# Substitutions in a nanobody modelled against Blumeria hordei thioredoxin

The target was thioredoxin from Blumeria hordei, a member of a family of small disulfide-reducing proteins. The site comprised its active-site tryptophan and adjoining loops. All structures and effects on binding described here came from computational prediction, not laboratory measurement.

Target sequence: MVIHTITSLDGYRELVRNHERVVVQFTADWCGPCKTIAPKLQELSEEFKNIHFTSANVDHSLDLCAEFNIKSIPSFIAVKNGNKNGHIVGGSYSSLRQIIEDLARP

Starting nanobody: QVQLVESGGGLVRPGGSLRLSCAASGSIIINLIMGWYRQAPGKQRELVARIFVSGSTNYADSVKGRFTISRDNAKNAVYLQMNSLKPEDTAVYYCNAQDVGDPYYFYWGQGTQVTVSS

The predicted pose of the binder on its target:
């Protein structure tokens, strides 16, 4: 599995210290559109090997949701060198791919 | 836009009971996932109880058997009956609604204080 789970703001901070490019998916087990986009996120994680793909379950990571002002799921945050590089809401694959391509650029 | 207003908080002795109410407007609650969260001083906000569109419920382990979530579709309101209250139940209690779609949008009330102390 190339999608790593994070459960806390401290865990997130450790990740971005160790990885230049990070994607965080905000999700929940009971969220239909989250389940629909999940296979596509998995495919992207295999295509973009210079990006560390992560998942945060909102039932277990409300501090992280508050940090990024997450008001909906699925939501995705792109982080480059510890700084927010992109943010999308909803399960649009084309939007998700766009922010990941942008993140992957040198 | 869904607006949520909580009421029913207050000061109560250990072993006592309170009933929290959350009045919703801007959408009908039968189509929403409704829930109660709480935040104690110095702690993260945590789920207390949730009622899904289907009517199934979900409770934190710490409140099972003591708290009951219910809804009244005619009043467009959700309730949290809290029995056998303990000092550790002291927190601000927030009503939450989730509009099922793509994405699922979260809506929060402003919170109501519950204090359990001698």
């Amino acid at each position: 599995m190339v999608i790593h789970t994070i459960t806390s703001l401290d865990g997130y901070r450790e990740l971005v210290r160790n990885h230049e490019r990070v994607v965080v998916q905000f999700t929940a087990d009971w969220c239909g559109p989250c389940k629909t986009i999940a296979p596509k996120l998995q495919e992207l994680s295999e295509e973009f090997k210079n990006i560390h793909f992560t998942s945060a379950n909102v039932d277990h990571s409300l501090d992280l949701c508050a940090e990024f002002n997450i008001k909906s799921i699925p939501s995705f945050i792109a982080v480059k060198n510890g700084n927010k590089n992109g943010h999308i809401v909803g399960g649009s694959y084309s939007s998700l791919r766009q922010i990941i391509e942008d993140l992957a650029r040198p | 836009q869904v607006q949520l207003v909580e009421s029913g908080g207050g000061l109560v002795r250990p072993g006592g009971s309170l009933r929290l109410s959350c009045a919703a407007s801007g959408s009908i609650i039968i189509n929403l996932i409704m829930g109660w969260y709480r935040q104690a001083p110095g702690k993260q906000r945590e789920l207390v109880a949730r009622i899904f569109v289907s009517g199934s419920t979900n409770y934190a382990d710490s409140v099972k058997g003591r708290f009951t979530i219910s809804r009244d579709n005619a009043k467009n309101a959700v309730y949290l009956q809290m029995n056998s209250l303990k000092p550790e139940d002291t927190a601000v209690y927030y009503c939450n609604a989730q509009d099922v779609g793509d994405p699922y949008y979260f809506y929060w009330g402003q919170g109501t204080q519950v204090t359990v102390s001698s």

Residues were numbered sequentially along each chain. Initially, binder Ile33, Arg50, Phe52, Gln98 and Tyr104 surrounded target Trp30, while CDR3 ran alongside target Lys71 to Ile73. Each mutant was made from, and compared with, the best design so far, termed the incumbent.

## The CDR3 loop

With glycine in place of Asp102 and isoleucine in place of Pro103, the first mutant was probably a weaker binder than the incumbent. Asp102 had touched target Pro33 and hydrogen-bonded to the Gly91 backbone, while Pro103 lay against target Ser72, Ile73 and Gly90. The mutant could not be placed reliably. Both substitutions may have loosened the loop, but their effects were not separable.

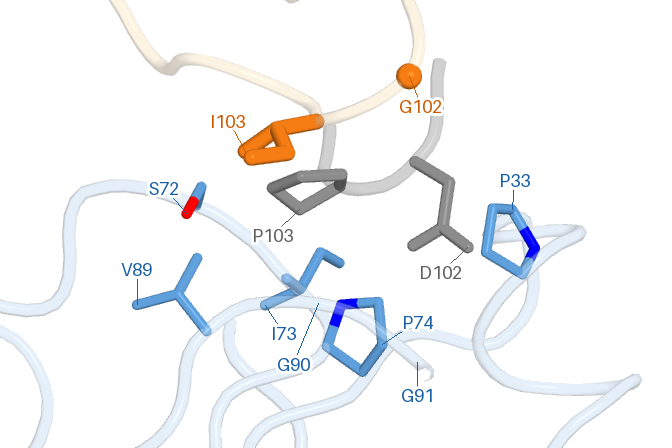
Gly102 and Ile103 near target Pro33, Ser72 and Gly90, with old side chains gray, new ones orange and target residues blue. These views use one predicted model apiece and draw its polar contacts as dashes; the text counts only contacts that most of the models share.

Lysine in place of Asn58, with isoleucine in place of Pro103, left computed binding about unaltered. Binder position 58 made no lasting contact in either form. Ile103 met target Val89 and Gly90, and binder Asp102 lost its contacts. Isoleucine was thus tolerable here, suggesting that Gly102 had contributed to the preceding decline.

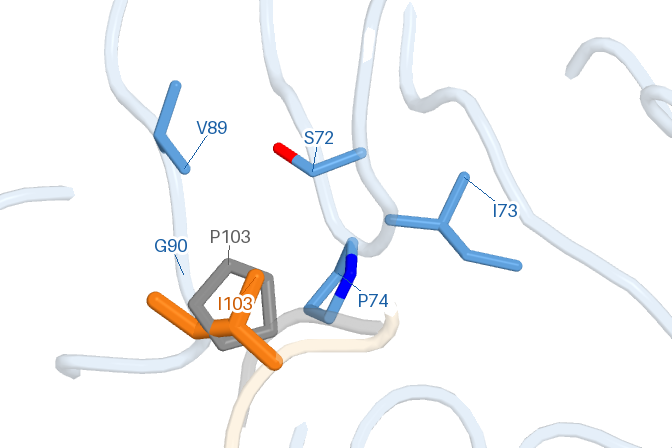
Ile103 near target Ser72, Val89 and Gly90.

Introducing asparagine in place of Tyr104 gave a predicted decline in binding. The tyrosine had rested against target Trp30, Cys31 and Pro33, with a main-chain hydrogen bond to Ile73. No dependable binding mode emerged, perhaps because a short amide could not cover this nonpolar patch.

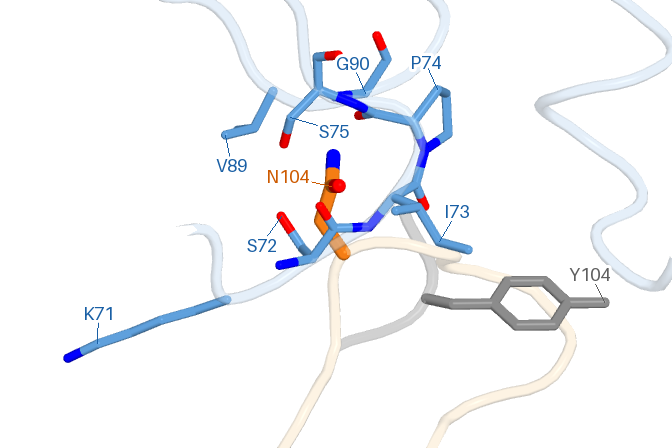
Asn104, laid onto the earlier design's pose, near target Ser72, Ile73 and Pro74.

When leucine was put in place of Tyr104, the nanobody was predicted to bind worse. Its position on the target was again uncertain. Hydrophobicity alone seemed insufficient beside target Trp30 and Pro33, which may have needed a broad, flat ring.

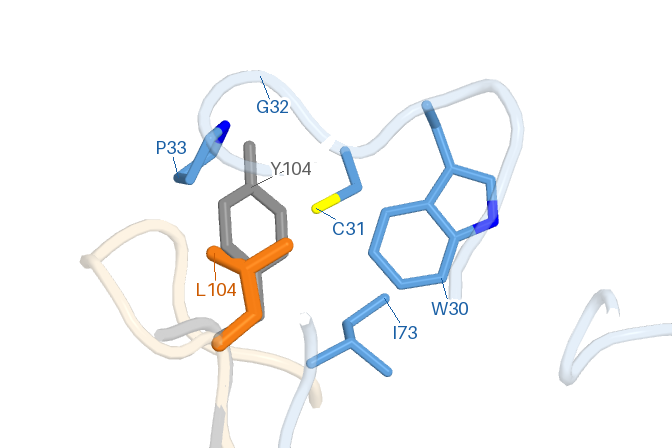
Leu104 with target Trp30, Cys31 and Pro33.

Histidine in place of Tyr105 impaired modelled binding. The tyrosine had contacted only target Ser72, yet the mutant lacked a well-defined pose. That contact did little to explain the result, although the smaller, more polar ring may have suited the position poorly.

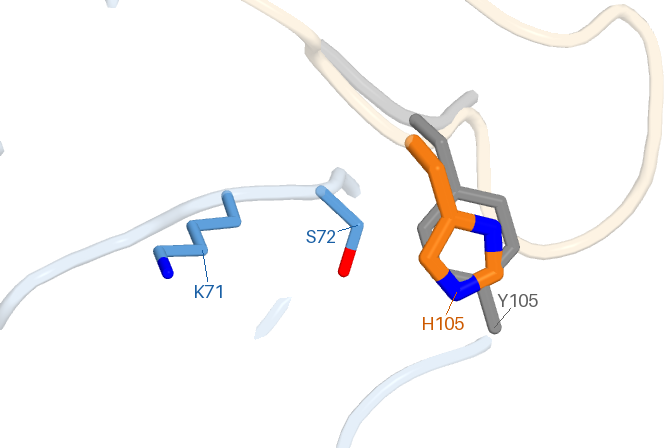
His105 beside target Lys71 and Ser72.

Versus the incumbent, the mutant with leucine in place of Asp102 was probably the weaker binder. No trustworthy complex was obtained. Leucine could not offer a side-chain hydrogen bond to target Gly91, but the second mutant had shed that bond without evident cost, so an effect on loop shape was also plausible.

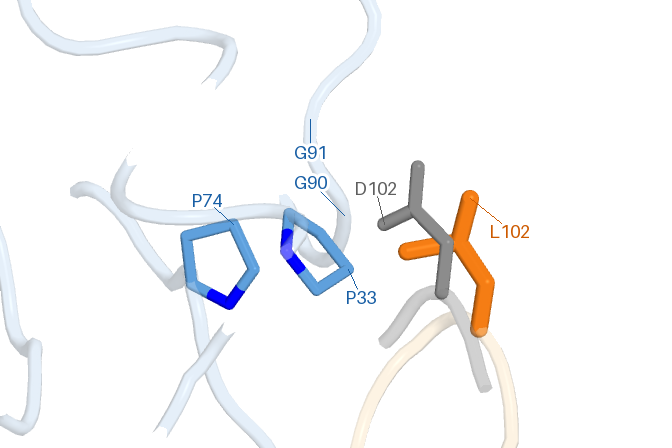
Leu102 near target Pro33, Gly90 and Gly91.

Computed binding was essentially unaltered for leucine in place of Tyr105. Whereas the ring had leaned on target Ser72, leucine only grazed Lys71 and Ser72. Aromaticity appeared dispensable here, and the contrast with histidine suggested that nonpolar character mattered more.

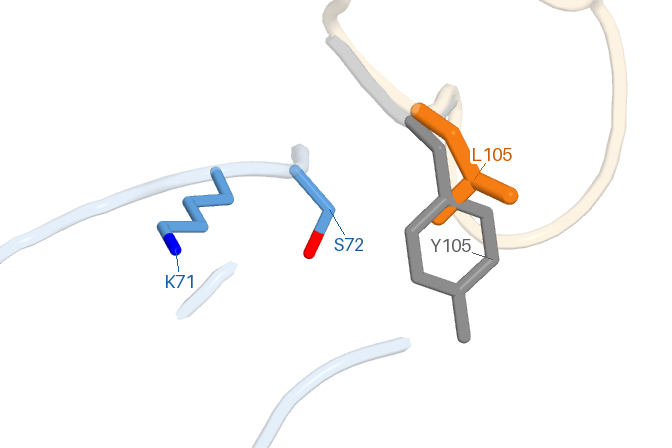
Leu105 beside target Lys71 and Ser72.

Introducing threonine in place of Asp102 brought a decline in predicted binding. The mutant found no assured position, so no counterpart to the contacts with target Pro33 and Gly91 could be identified. As with glycine and leucine, the loop may have missed aspartate's charge or its backbone preferences.

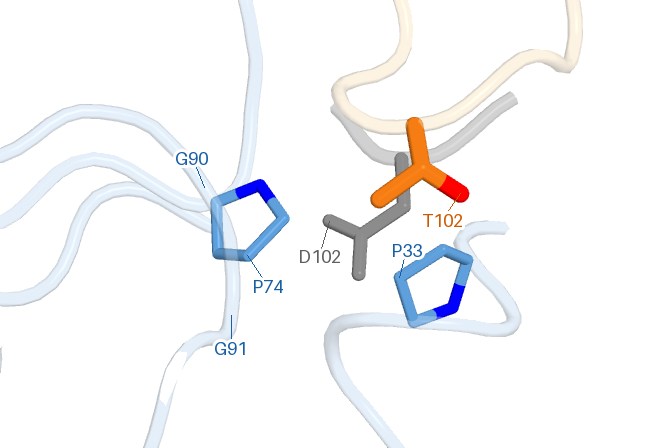
Thr102 near target Pro33, Gly90 and Gly91.

With tyrosine in place of Pro103, the nanobody was expected to bind worse. The modelled arrangement became unreliable. A large ring may have been hard to accommodate where proline had fitted against target Ser72, Ile73 and Gly90. The starting design remained the incumbent.

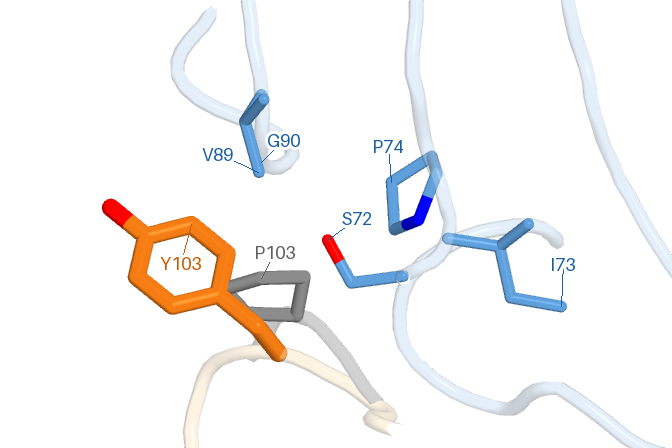
Tyr103 near target Ser72, Ile73 and Gly90.

## The surroundings of target Trp30 and the adjacent loops

Valine in place of Gln98 greatly improved modelled binding. Both residues touched target Trp30, but binder Phe106 now reached that tryptophan as well. Exchanging a flexible polar amide for a compact hydrocarbon probably allowed a closer nonpolar enclosure of the indole. This mutant became the incumbent, and Val98 was carried forward.

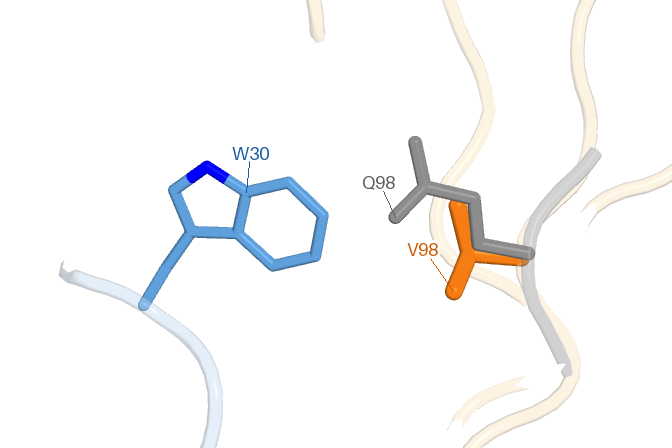
Val98 beside target Trp30.

Versus the new incumbent, the mutant with aspartate in place of Ser54 was probably an equally good binder. Neither side chain at this CDR2 position engaged the target consistently, so the added charge presumably faced solvent. It was not retained.

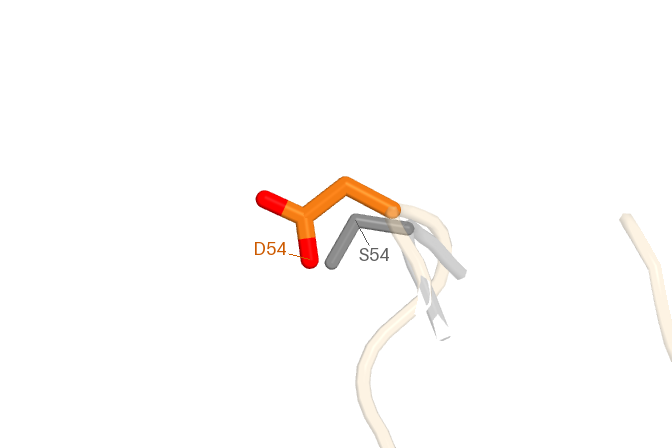
Asp54, with no target residue close enough to be drawn.

Weaker binding was computed for proline in place of Gly101 together with asparagine in place of Pro103. Position 101 only brushed target Pro33, before and after. Asn103 skimmed target Ser72 and Ile73, where proline had sat firmly, and binder Asp102 lost its contacts. New contacts from binder Tyr104 to target Ile73 and binder Tyr105 to target Lys71 evidently did not compensate. Either the restricted backbone or the polar side chain could have been responsible.

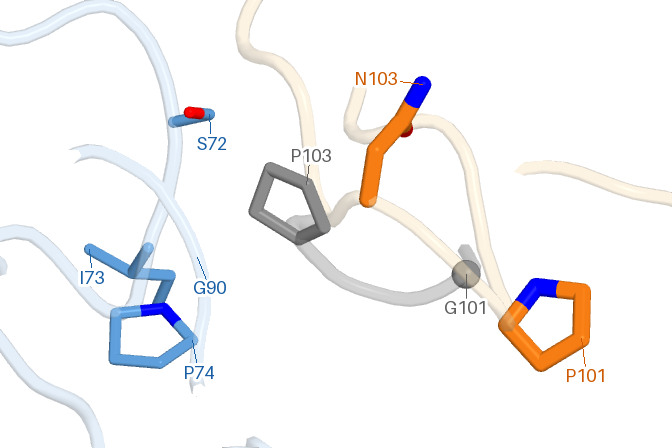
Pro101 and Asn103 near target Ser72, Ile73 and Gly90.

Introducing valine in place of Ile33 produced a predicted decline in binding. The CDR1 isoleucine had reached target Trp30, whereas valine, one carbon smaller, made no persistent contact. Side-chain length therefore seemed important on this side of the indole.

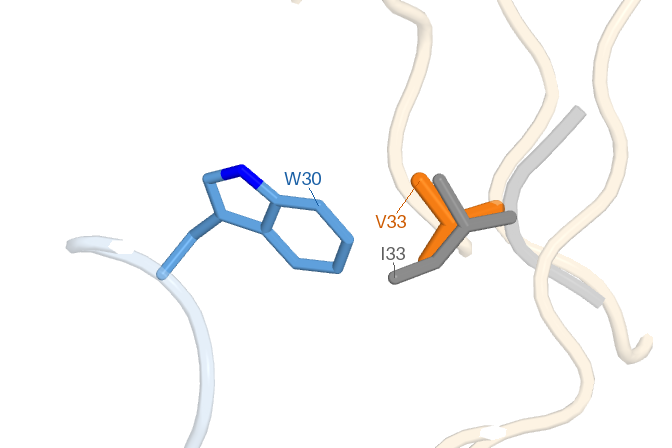
Val33 near target Trp30.

When glutamate was put in place of Val98 and asparagine in place of Tyr105, the nanobody was predicted to bind far worse. The original residues had touched target Trp30 and Ser72, respectively, and the mutant had no credible pose. A charge beside the indole and a small polar residue at 105 were both plausible liabilities, but neither was tested alone.

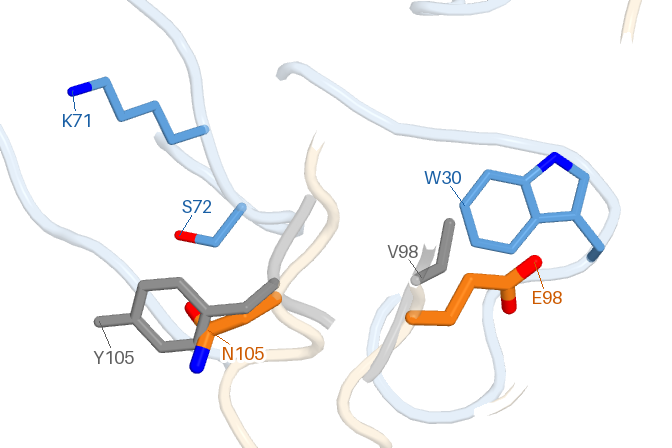
Glu98 and Asn105 near target Trp30, Lys71 and Ser72.

## CDR2 and the CDR3 edge

Isoleucine in place of Val53, combined with valine in place of Pro103, improved modelled binding. Binder position 53 stayed clear of the target. Val103 kept only the contact with target Ser72, and binder Tyr105 gained one with target Lys71. Binder Asp102 lost its contacts, and a hydrogen bond that binder Tyr104 made to the target Gly32 backbone in the incumbent also disappeared. These contacts did not readily explain the gain, and neither substitution could be credited alone. Both were carried forward in the new incumbent.

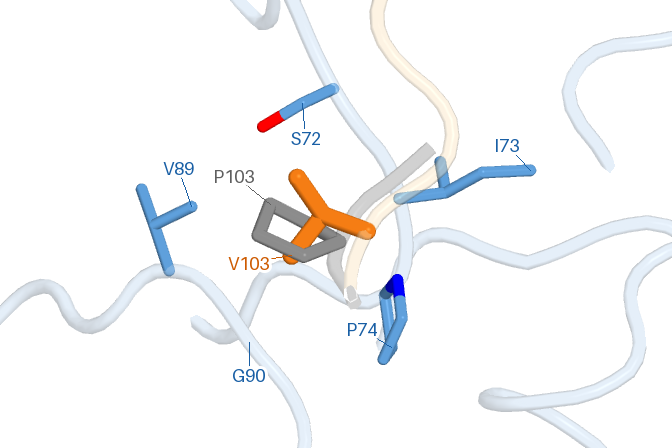
Val103 near target Ser72, Ile73 and Gly90.

Versus this incumbent, a mutant again carrying aspartate in place of Ser54 was probably an equally good binder. The position still had no stable partner on the target, and serine was kept.

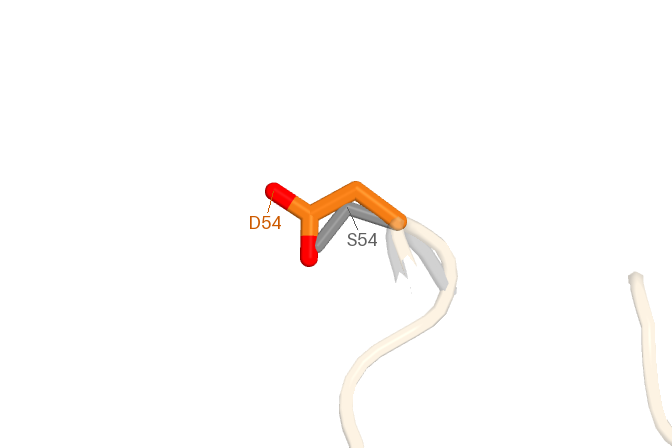
Asp54, with no target residue near enough to be shown.

Much weaker binding was computed for arginine in place of Tyr104. The tyrosine had still covered target Trp30, Cys31 and Pro33, and without it the complex was poorly determined. A flexible, charged side chain probably matched this patch badly, consistent with the need for a ring inferred from asparagine and leucine.

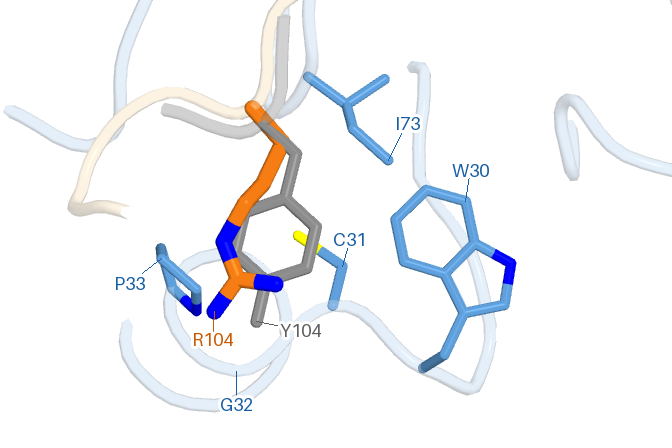
Arg104 with target Trp30, Cys31 and Pro33.

Introducing phenylalanine in place of Tyr105 gave no appreciable shift in predicted binding. Both rings lay against target Lys71 and Ser72, and binder Tyr104 recovered its hydrogen bond to the target Gly32 backbone. The hydroxyl at 105 appeared unnecessary, and the incumbent was unchanged.

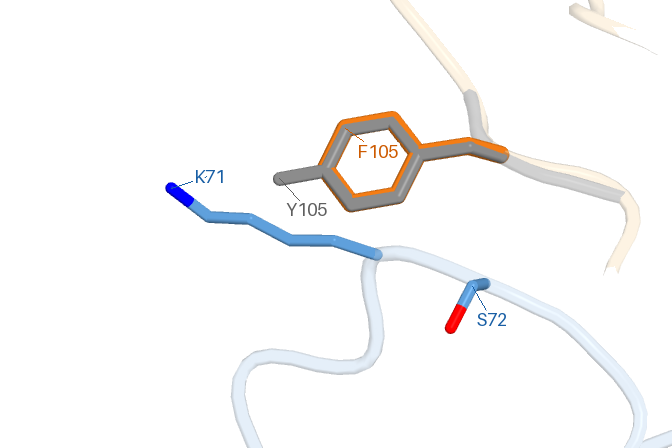
Phe105 beside target Lys71 and Ser72.

## The complete interface

The best design carried isoleucine in place of Val53, valine in place of Gln98 and valine in place of Pro103. Its interface was modelled with confidence, and its predicted binding was far better than that of the starting nanobody.

Final nanobody: QVQLVESGGGLVRPGGSLRLSCAASGSIIINLIMGWYRQAPGKQRELVARIFISGSTNYADSVKGRFTISRDNAKNAVYLQMNSLKPEDTAVYYCNAVDVGDVYYFYWGQGTQVTVSS

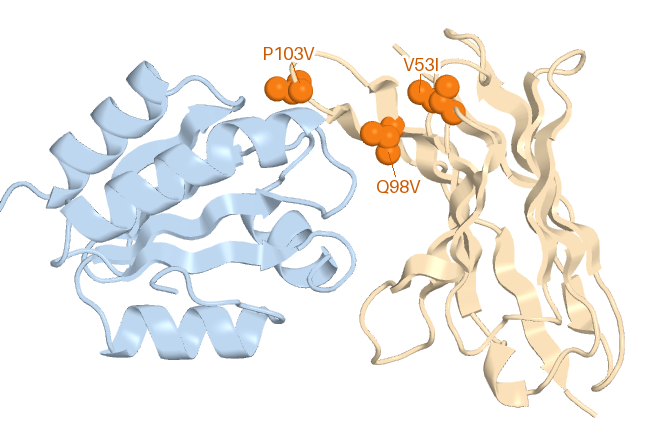
The final complex, with the target pale blue, the binder pale orange and side chains differing from the start as orange spheres.

The predictions favored a close, largely nonpolar enclosure of target Trp30. On the binder, this meant the reach of isoleucine at 33, a compact hydrophobe at 98 and tyrosine at 104, supported by Phe52 and Phe106. Binder Tyr104 and Phe106 also formed main-chain hydrogen bonds with target Ile73 and Lys71, respectively. The salt bridge from binder Arg50 to target Asp59 persisted, as did contacts from framework Tyr37, Gln44 and Arg45 around target Leu62, although none was probed by substitution.

Along target Ser72, the predictions favored a modest nonpolar residue at binder position 103 and accepted tyrosine, phenylalanine or leucine at 105. Aspartate was preferred at 102, even though its contacts were dispensable, while 54 was indifferent to a negative charge. The changes to avoid were shortening Ile33, removing the ring at 104, placing a bulky ring at 103 or histidine at 105 and, less certainly, putting polar or charged side chains at 98 and 103.